The target is the chloroplast ATP synthase epsilon chain from Pentapetalae.

Target sequence: MTLLKLCVLTPNQIVWDSEVEQIILSTSSGQIGILPNHIPIATALNIGILRLNSNGQWFSIALMGGVARIANNAITILVKDAKVR

Starting minibinder: NEYEEEYSPEFAETIKNGIKETKALLAKVEAELEEDDDDEEVVKKKKQQRRILKVFLEVYNEALAAAQ

In silico complex, binder last:
């Protein structure tokens, strides 16, 4: 089973760092669902929700201001602030 | 269509502003580390912040190139 490597960072801490099965990223233009082998993307984030599925369980992270980069089954999300819910 | 990237004039400007802010924070953290009068735990946090800020610059520069 192919997994995604998810890393969520603020300027001063690592908020999330694990392998996950999929994510759903809510942006200003809509939702983006990311599964393994997704084509490369880069997008700006304003205020949104990242939903991630890890080991069959869903988690939510509130995001404020930043950018997401997806490539090579790696997801790097850089934000000004984040809160795990 | 659900996988489409969104390019906008604001995307490039957002990234450029992020780069400026990140460079300023990185310079501040590097200067603070040179003073070296803080507790060991504070120094560890500042070193982690320095590493994170370098990742921010790397990713921001990649995103800017893709947006142009």
């Amino acid at each position: 089973m192919t997994l995604l490597k998810l890393c969520v960072l603020t300027p001063n801490q690592i908020v999330w760092d694990s392998e996950v099965e999929q994510i759903i990223l809510s942006t200003s233009s809509g939702q983006i669902g990311i599964l393994p082998n997704h084509i490369p993307i880069a997008t700006a984030l304003n205020i949104g929700i990242l939903r991630l599925n890890s080991n069959g369980q869903w988690f939510s992270i509130a995001l404020m201001g930043g950018v997401a980069r997806i490539a090579n089954n790696a997801i790097t999300i850089l934000v000004k602030d984040a809160k795990v819910r | 269509n659900e996988y489409e990237e969104e390019y906008s004039p604001e995307f490039a400007e957002t990234i450029k502003n992020g780069i400026k802010e990140t460079k300023a924070l990185l310079a501040k953290v590097e200067a603070e580390l040179e003073e070296d009068d803080d507790d060991e735990e504070v120094v560890k946090k500042k070193k982690q912040q320095r590493r994170i800020l370098k990742v921010f610059l790397e990713v921001y520069n990649e995103a800017l190139a893709a947006a142009q």

Every structure here is computed, and every effect on binding is judged from those predicted complexes rather than measured.

Round 1. Is the R51→V/I52→V variant a stronger binder than the starting design, our first baseline?

Result: No, it is predicted to be weaker. In the binder's second helix, R51 has no steady partner, but I52 nestles against the target's L9, P11 and Q13. Valine is a carbon shorter and may fill that spot less well, though the variant cannot be placed reliably and either edit could be responsible. The baseline stays.

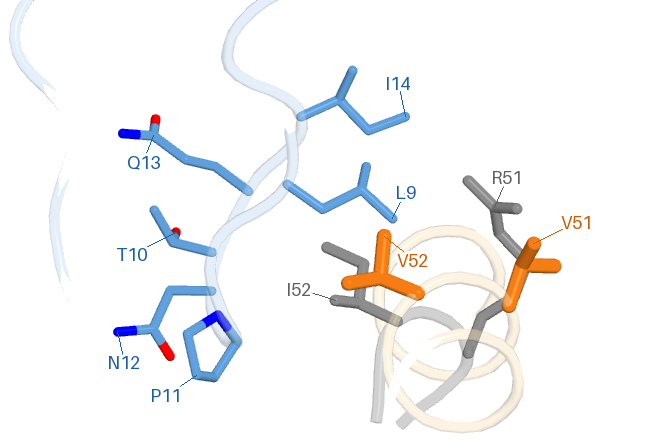
I52→V and R51→V near target residues L9 to I14, with old side chains in gray, new ones in orange and the target's in blue. In every panel, a dashed line is a polar contact in that particular model; the text counts only contacts that most of the models share.

Round 2. Is binding gained or reduced with E2→W/E6→A?

Result: Neither; predicted binding is about the same. In the binder's opening loop, W2 finds a new contact with target I41, while A6 gives up glutamate's hydrogen bond to target S29 and rests against target T43. The gains and the loss may cancel, or all may count for little. Neither edit is kept.

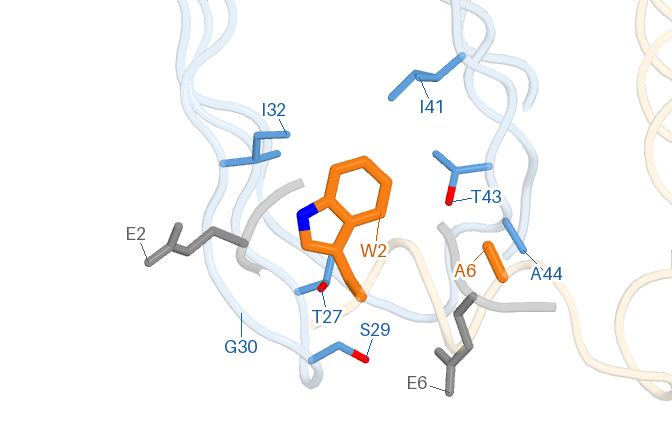
E2→W and E6→A near target S29, I41 and T43, with the old binder laid onto the new pose.

Round 3. Does E2→Q/Y3→I enhance binding to the target?

Result: No, modelled binding is essentially unaltered. Binder position 2 has no lasting contact as either glutamate or glutamine. Y3 only grazes target I41, so there seems little to lose when isoleucine lets that contact go. The baseline stands.

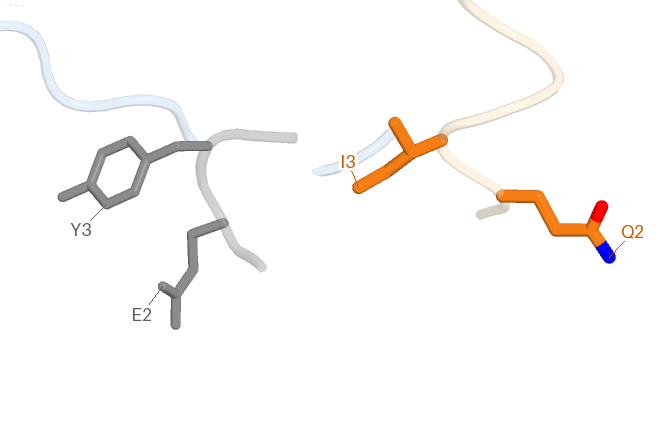
Y3→I and E2→Q, with the old binder laid onto the new pose and no target residue close enough to draw.

Round 4. Is the I15→L/G18→D variant a stronger binder?

Result: Yes, it is predicted to be stronger, and it becomes the baseline. Both edits lie in the first helix, and their own contacts don't explain the gain: L15 touches target V67 more lightly than isoleucine does, and D18 has no steady partner here. Elsewhere, binder Y60 picks up target L78. A subtle shift in seating could be helping, as could replacing a flexible glycine within a helix.

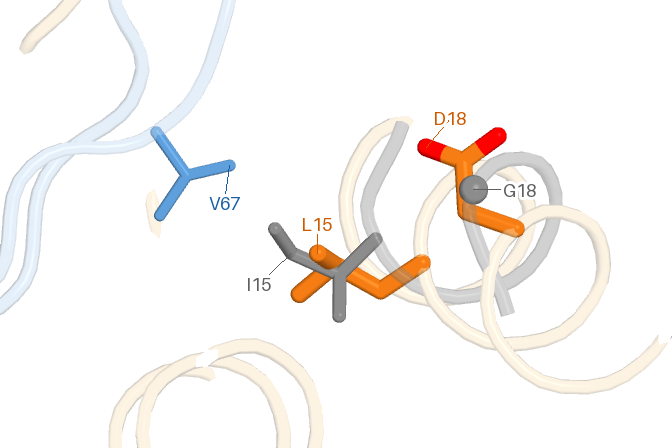
I15→L and G18→D, shown with target V67.

Round 5. Is binding gained or reduced with K28→R/Q49→D/A63→V?

Result: Gained, in the prediction, and all three edits join the baseline. In the second helix, A63 only skims target A42 and V67, whereas the larger valine sits against both. D49 keeps glutamine's contact with target N12, and binder K45 gains a hydrogen bond to that residue's backbone. Position 28 stays out of the interface. Better filling of a nonpolar patch is a plausible reason, but no single edit can take the credit.

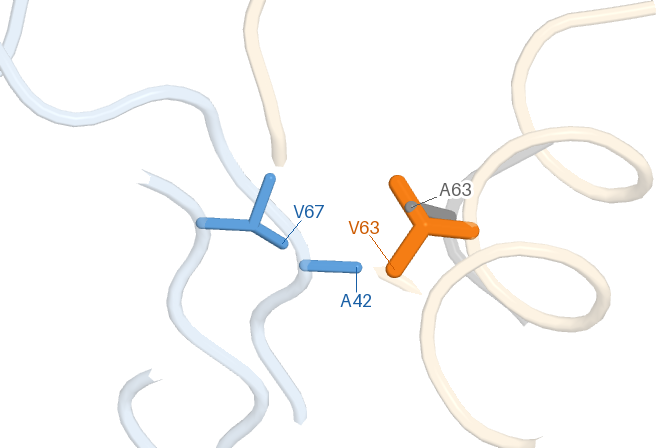
A63→V beside target A42 and V67.

Round 6. Does E5→H/E21→P/F56→Y enhance binding?

Result: No, it sharply reduces predicted binding and is dropped. Y56 keeps phenylalanine's contacts and even adds hydrogen bonds to the target backbone at L9 and V79, while H5 remains marginal. But P21 removes a salt bridge to target K80 and puts a helix breaker in the first helix. The baseline's bridge from D18 to that same lysine goes too, as do the contacts of D49 with target N12 and L53 with target P11. These losses apparently outweigh the new bonds.

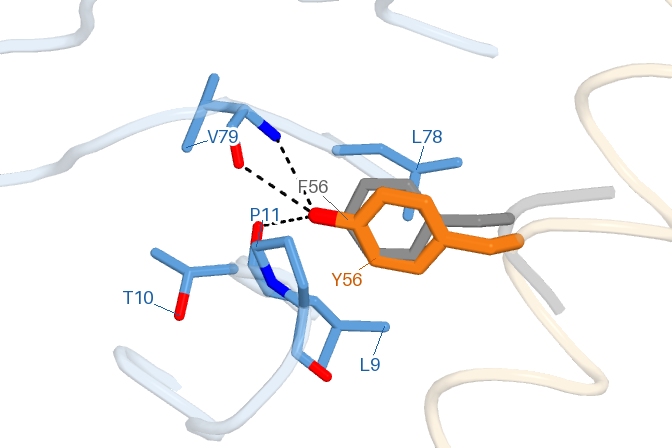
F56→Y among target L9, T10, P11, L78 and V79.

Round 7. Is the E5→W/Q48→W variant a stronger binder?

Result: No, it is predicted to be far weaker, so the baseline holds. Both positions sit at the rim, with E5 brushing target A42 and Q48 brushing target I14. Tryptophan may be too bulky at one or both, but there is no trustworthy model of the new complex to confirm it.

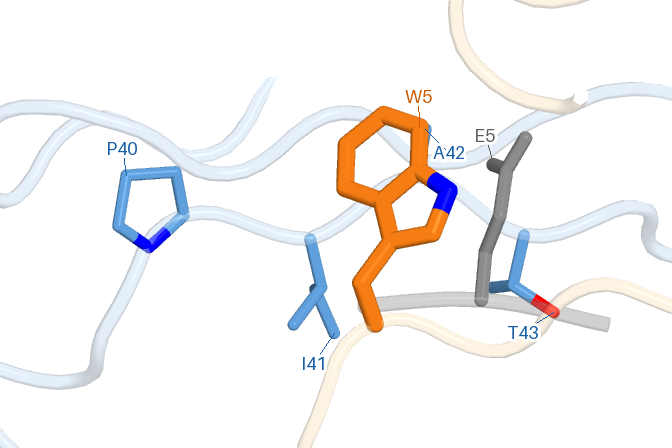
E5→W near target P40, I41, A42 and T43.

Round 8. Is binding gained or reduced with E2→V/E6→D/F11→N?

Result: Greatly reduced, as modelled, and the edits are discarded. F11, in the first helix, lies against target A44, which the small, polar asparagine hardly reaches. The shorter D6 loses the hydrogen bond to target S29, and V2 only grazes target P40. Farther away, binder E21, Y60 and V63 lose their hold on target K80, L78 and A42, respectively. Since losing the S29 bond is tolerated in round 2, F11→N is the likeliest suspect.

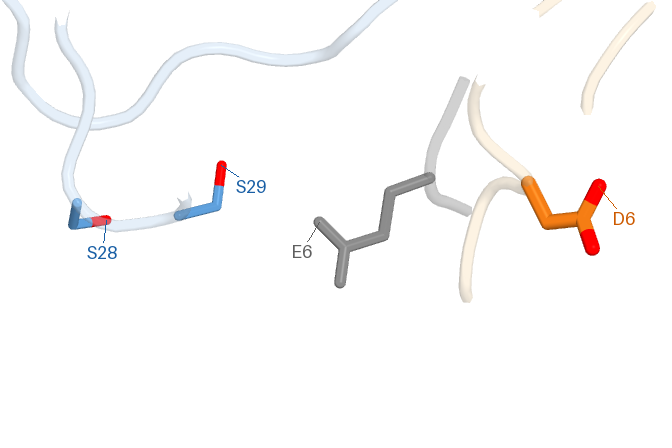
E6→D beside target S28 and S29.

Round 9. Does Y3→P/E6→K enhance binding?

Result: No, it reduces computed binding, and the baseline stays. In this baseline Y3 rests fully against target I41, so it may have more to lose than in round 3. Proline gives up that contact, and lysine gives up glutamate's hydrogen bond to target S29. The loop gets no new contact in return.

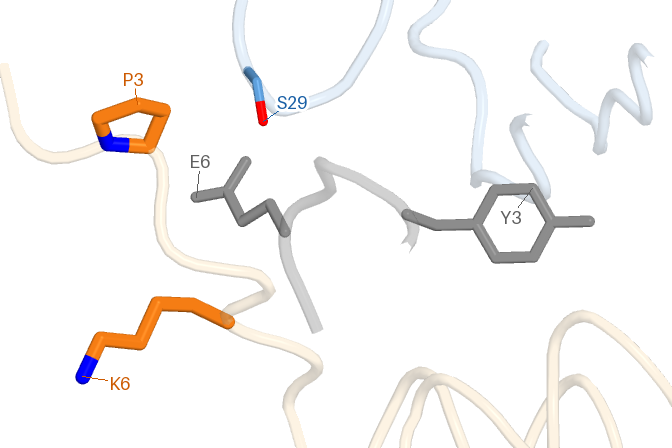
Y3→P and E6→K with target S29, the old binder laid onto the new pose.

Round 10. Is the E21→Q/L53→S/F56→D variant a stronger binder?

Result: No, it is expected to be much weaker and is set aside. In the baseline, F56 covers target L9, T10, P11 and L78, L53 leans on target P11, and E21 pairs with target K80. The variant has no dependable bound arrangement. Putting serine and a charged aspartate against a largely greasy surface is probably costly, and glutamine cannot supply the salt bridge.

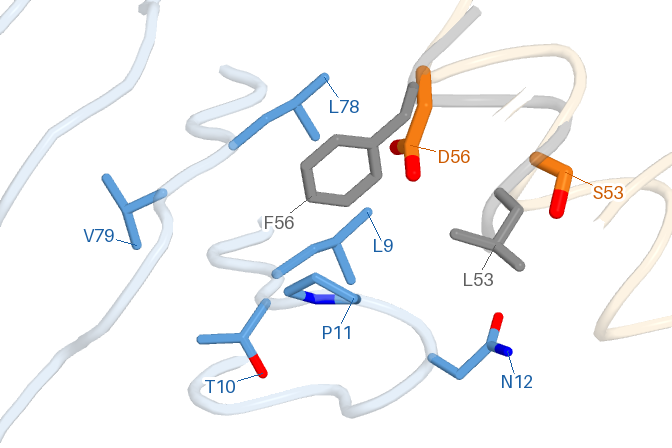
F56→D and L53→S near target L9 to N12, L78 and V79.

Round 11. Is binding gained or reduced with E5→V/E30→K/E62→R?

Result: Predicted binding is heavily reduced, and nothing carries forward. E5 is peripheral and E30 has no steady target contact, but E62, in the second helix, forms a salt bridge with target R69. Arginine would set two positive charges face to face. That repulsion is a reasonable guess, though the variant's position on the target is unresolved.

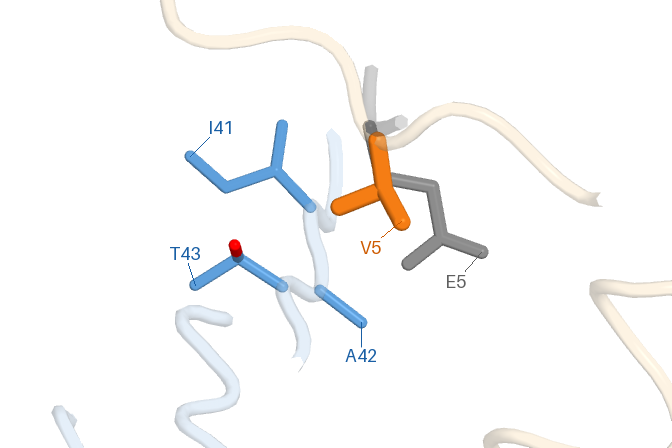
E5→V near target I41, A42 and T43.

Round 12. Does K45→H/L53→Y/E62→Q enhance binding?

Result: No, modelled binding falls steeply, leaving the baseline in place. Three contacts along the second helix are at stake: K45's hydrogen bond to the backbone of target N12, L53's fit against target P11, and E62's salt bridge with target R69. Shorter reach, extra bulk and lost charge could each hurt, and no reliable complex emerges to tell them apart.

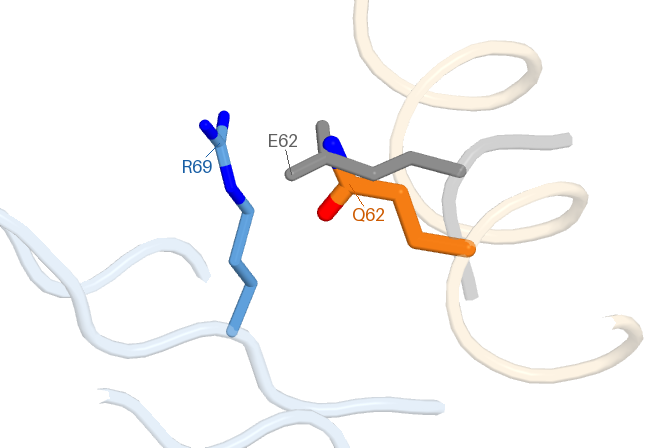
E62→Q beside target R69.

Round 13. Is the E2→D/F11→L/I52→V variant a stronger binder?

Result: No, the prediction is far weaker binding, and the edits are dropped. They look conservative, yet the variant finds no convincing seat on the target. E2 has no steady partner, whereas F11 meets target A44 and I52 meets target L9, P11 and Q13. Trimming those two side chains may leave gaps. I52→V also features in the setback of round 1, though neither round isolates it.

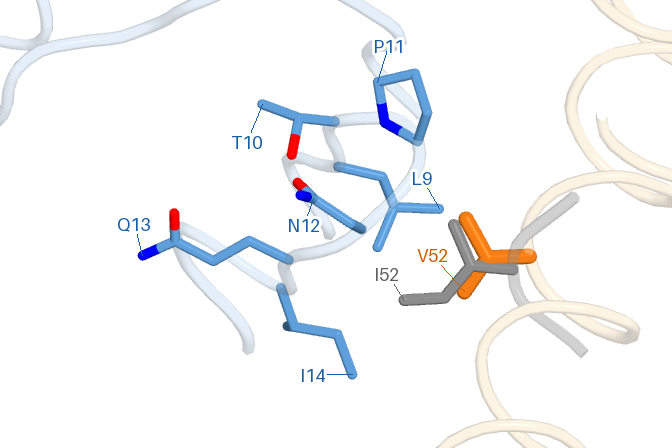
I52→V near target residues L9 to I14.

Round 14. Is binding gained or reduced with F56→V/V63→W?

Result: Reduced by a wide margin in the prediction, so the baseline remains. Valine probably cannot span the surface that F56's ring covers, from target L9 and P11 across to L78. Tryptophan, meanwhile, may overcrowd the spot where V63 meets target A42 and V67. With the variant's placement uncertain, both ideas rest on the old contacts.

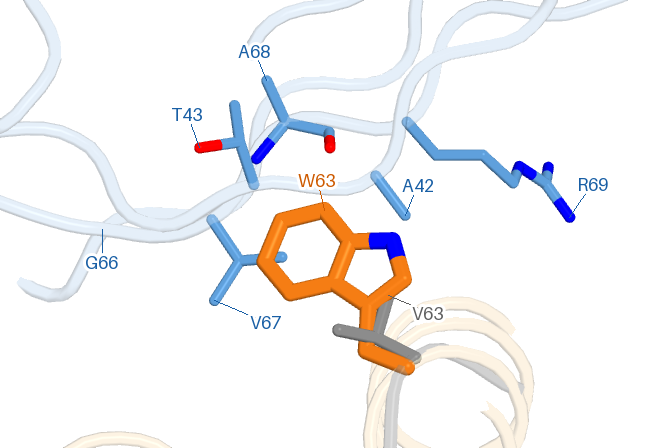
V63→W near target A42, V67 and R69, with the variant laid onto the earlier design's pose.

Round 15. Does E2→N/Y3→P enhance binding?

Result: No, it reduces predicted binding and is not kept. Position 2 has no lasting contact before or after, while P3 again loses tyrosine's contact with target I41. The echo of round 9 suggests that proline suits this position poorly, whether through the missing ring or through its constrained backbone.

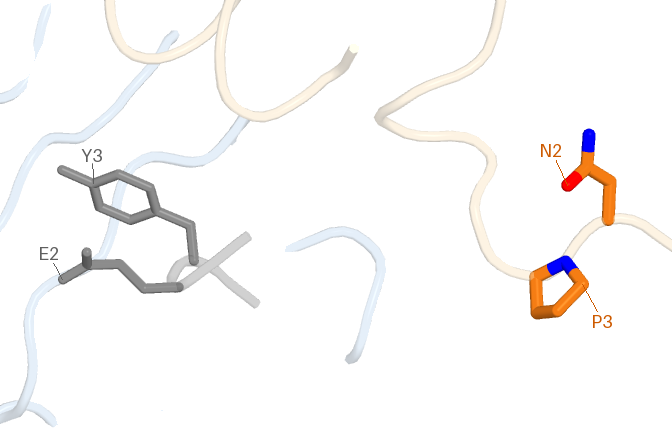
Y3→P and E2→N, with the old binder laid onto the new pose and no target residue near enough to draw.

Round 16. Is the E5→I/S8→P variant a stronger binder?

Result: Yes, it is computed to be stronger, and both edits enter the baseline. The contacts don't explain why. I5 loses glutamate's faint touch on target A42, and position 8 has no steady partner as serine or proline. Proline here might stiffen the loop leading into the first helix, but that is conjecture.

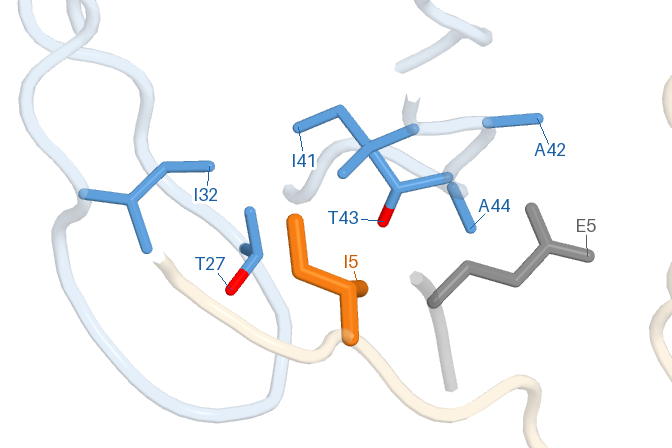
E5→I with target T27, I32 and I41 to A44.

Round 17. Is binding gained or reduced with I5→L/E21→Q/Y60→V?

Result: Strongly reduced, as predicted, and the baseline is unchanged. I5 has no steady contact to lose, but E21 pairs with target K80 and Y60 lies across target V67 and L78. Removing the charge and shrinking the ring to a valine plausibly undermine both attachments, although the variant cannot be positioned with any certainty.

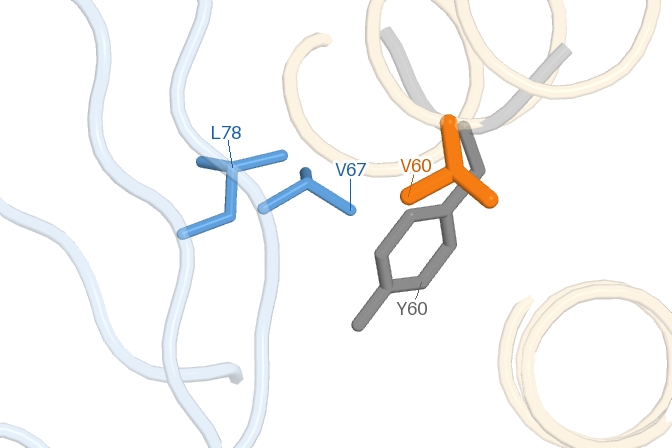
Y60→V beside target V67 and L78.

Round 18. Does E2→P/Y3→P/E62→D enhance binding?

Result: No, it greatly reduces modelled binding and is discarded. D62 keeps the salt bridge to target R69 and also nestles against it. P2 has no steady partner, P3 trades a light touch on target I41 for one on A42, and binder F11 loses its baseline contact with target V67. Adjacent prolines may reshape the loop, but these modest contact changes hardly account for so large a drop.

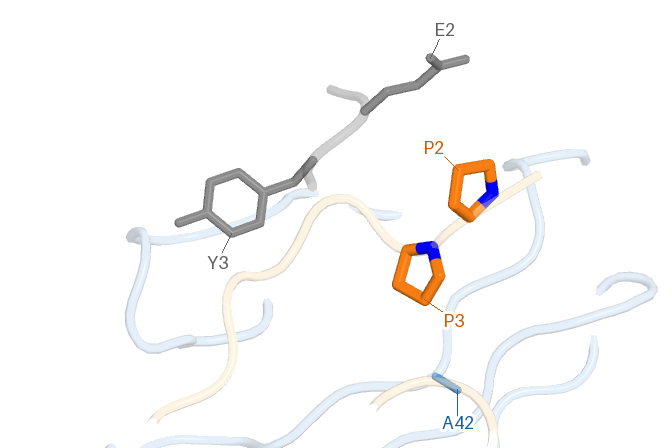
Y3→P and E2→P with target A42, the old binder laid onto the new pose.

The best design overall comes from round 16. It carries E5→I/S8→P/I15→L/G18→D/K28→R/Q49→D/A63→V and is predicted to bind far better than the start.

Final sequence: NEYEIEYPPEFAETLKNDIKETKALLARVEAELEEDDDDEEVVKKKKQDRRILKVFLEVYNEVLAAAQ

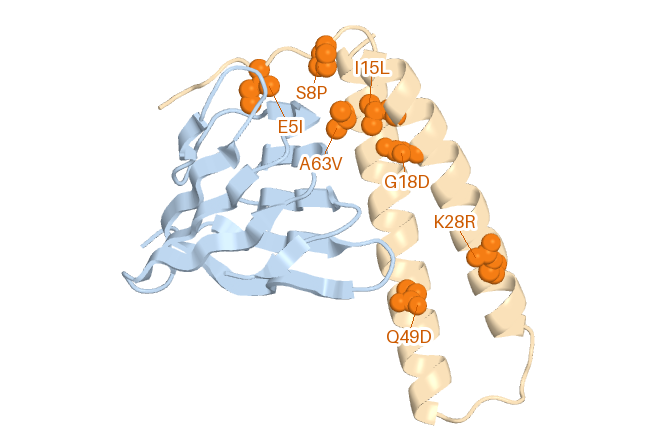
The whole final complex, with the target in pale blue, the binder in pale orange and side chains that differ from the start as orange spheres.

So what does this target want? The predictions favor a nonpolar face on the binder's second helix, sized to fit. I52, L53 and V55 cover the target's L9 and P11 region, the aromatic F56 and Y60 reach target L78 with help from V59, and a modest valine at 63 meets target A42. From the first helix, F11 adds a ring against target A44 and V67.

Around that core, they favor acidic side chains facing the target's basic ones: D18 and E21 opposite target K80, and E62 opposite target R69. Binder K45 donates a hydrogen bond to the backbone of target N12, with D49 alongside. The opening loop does best with I5 and P8 together, although neither holds the target directly.

Because the edits come in groups, the cautions are inferences. The predictions argue against shrinking the core side chains or making them polar, removing or reversing the paired charges, adding tryptophan at binder positions 5, 48 or 63, and placing proline at position 3 or within the first helix at 21.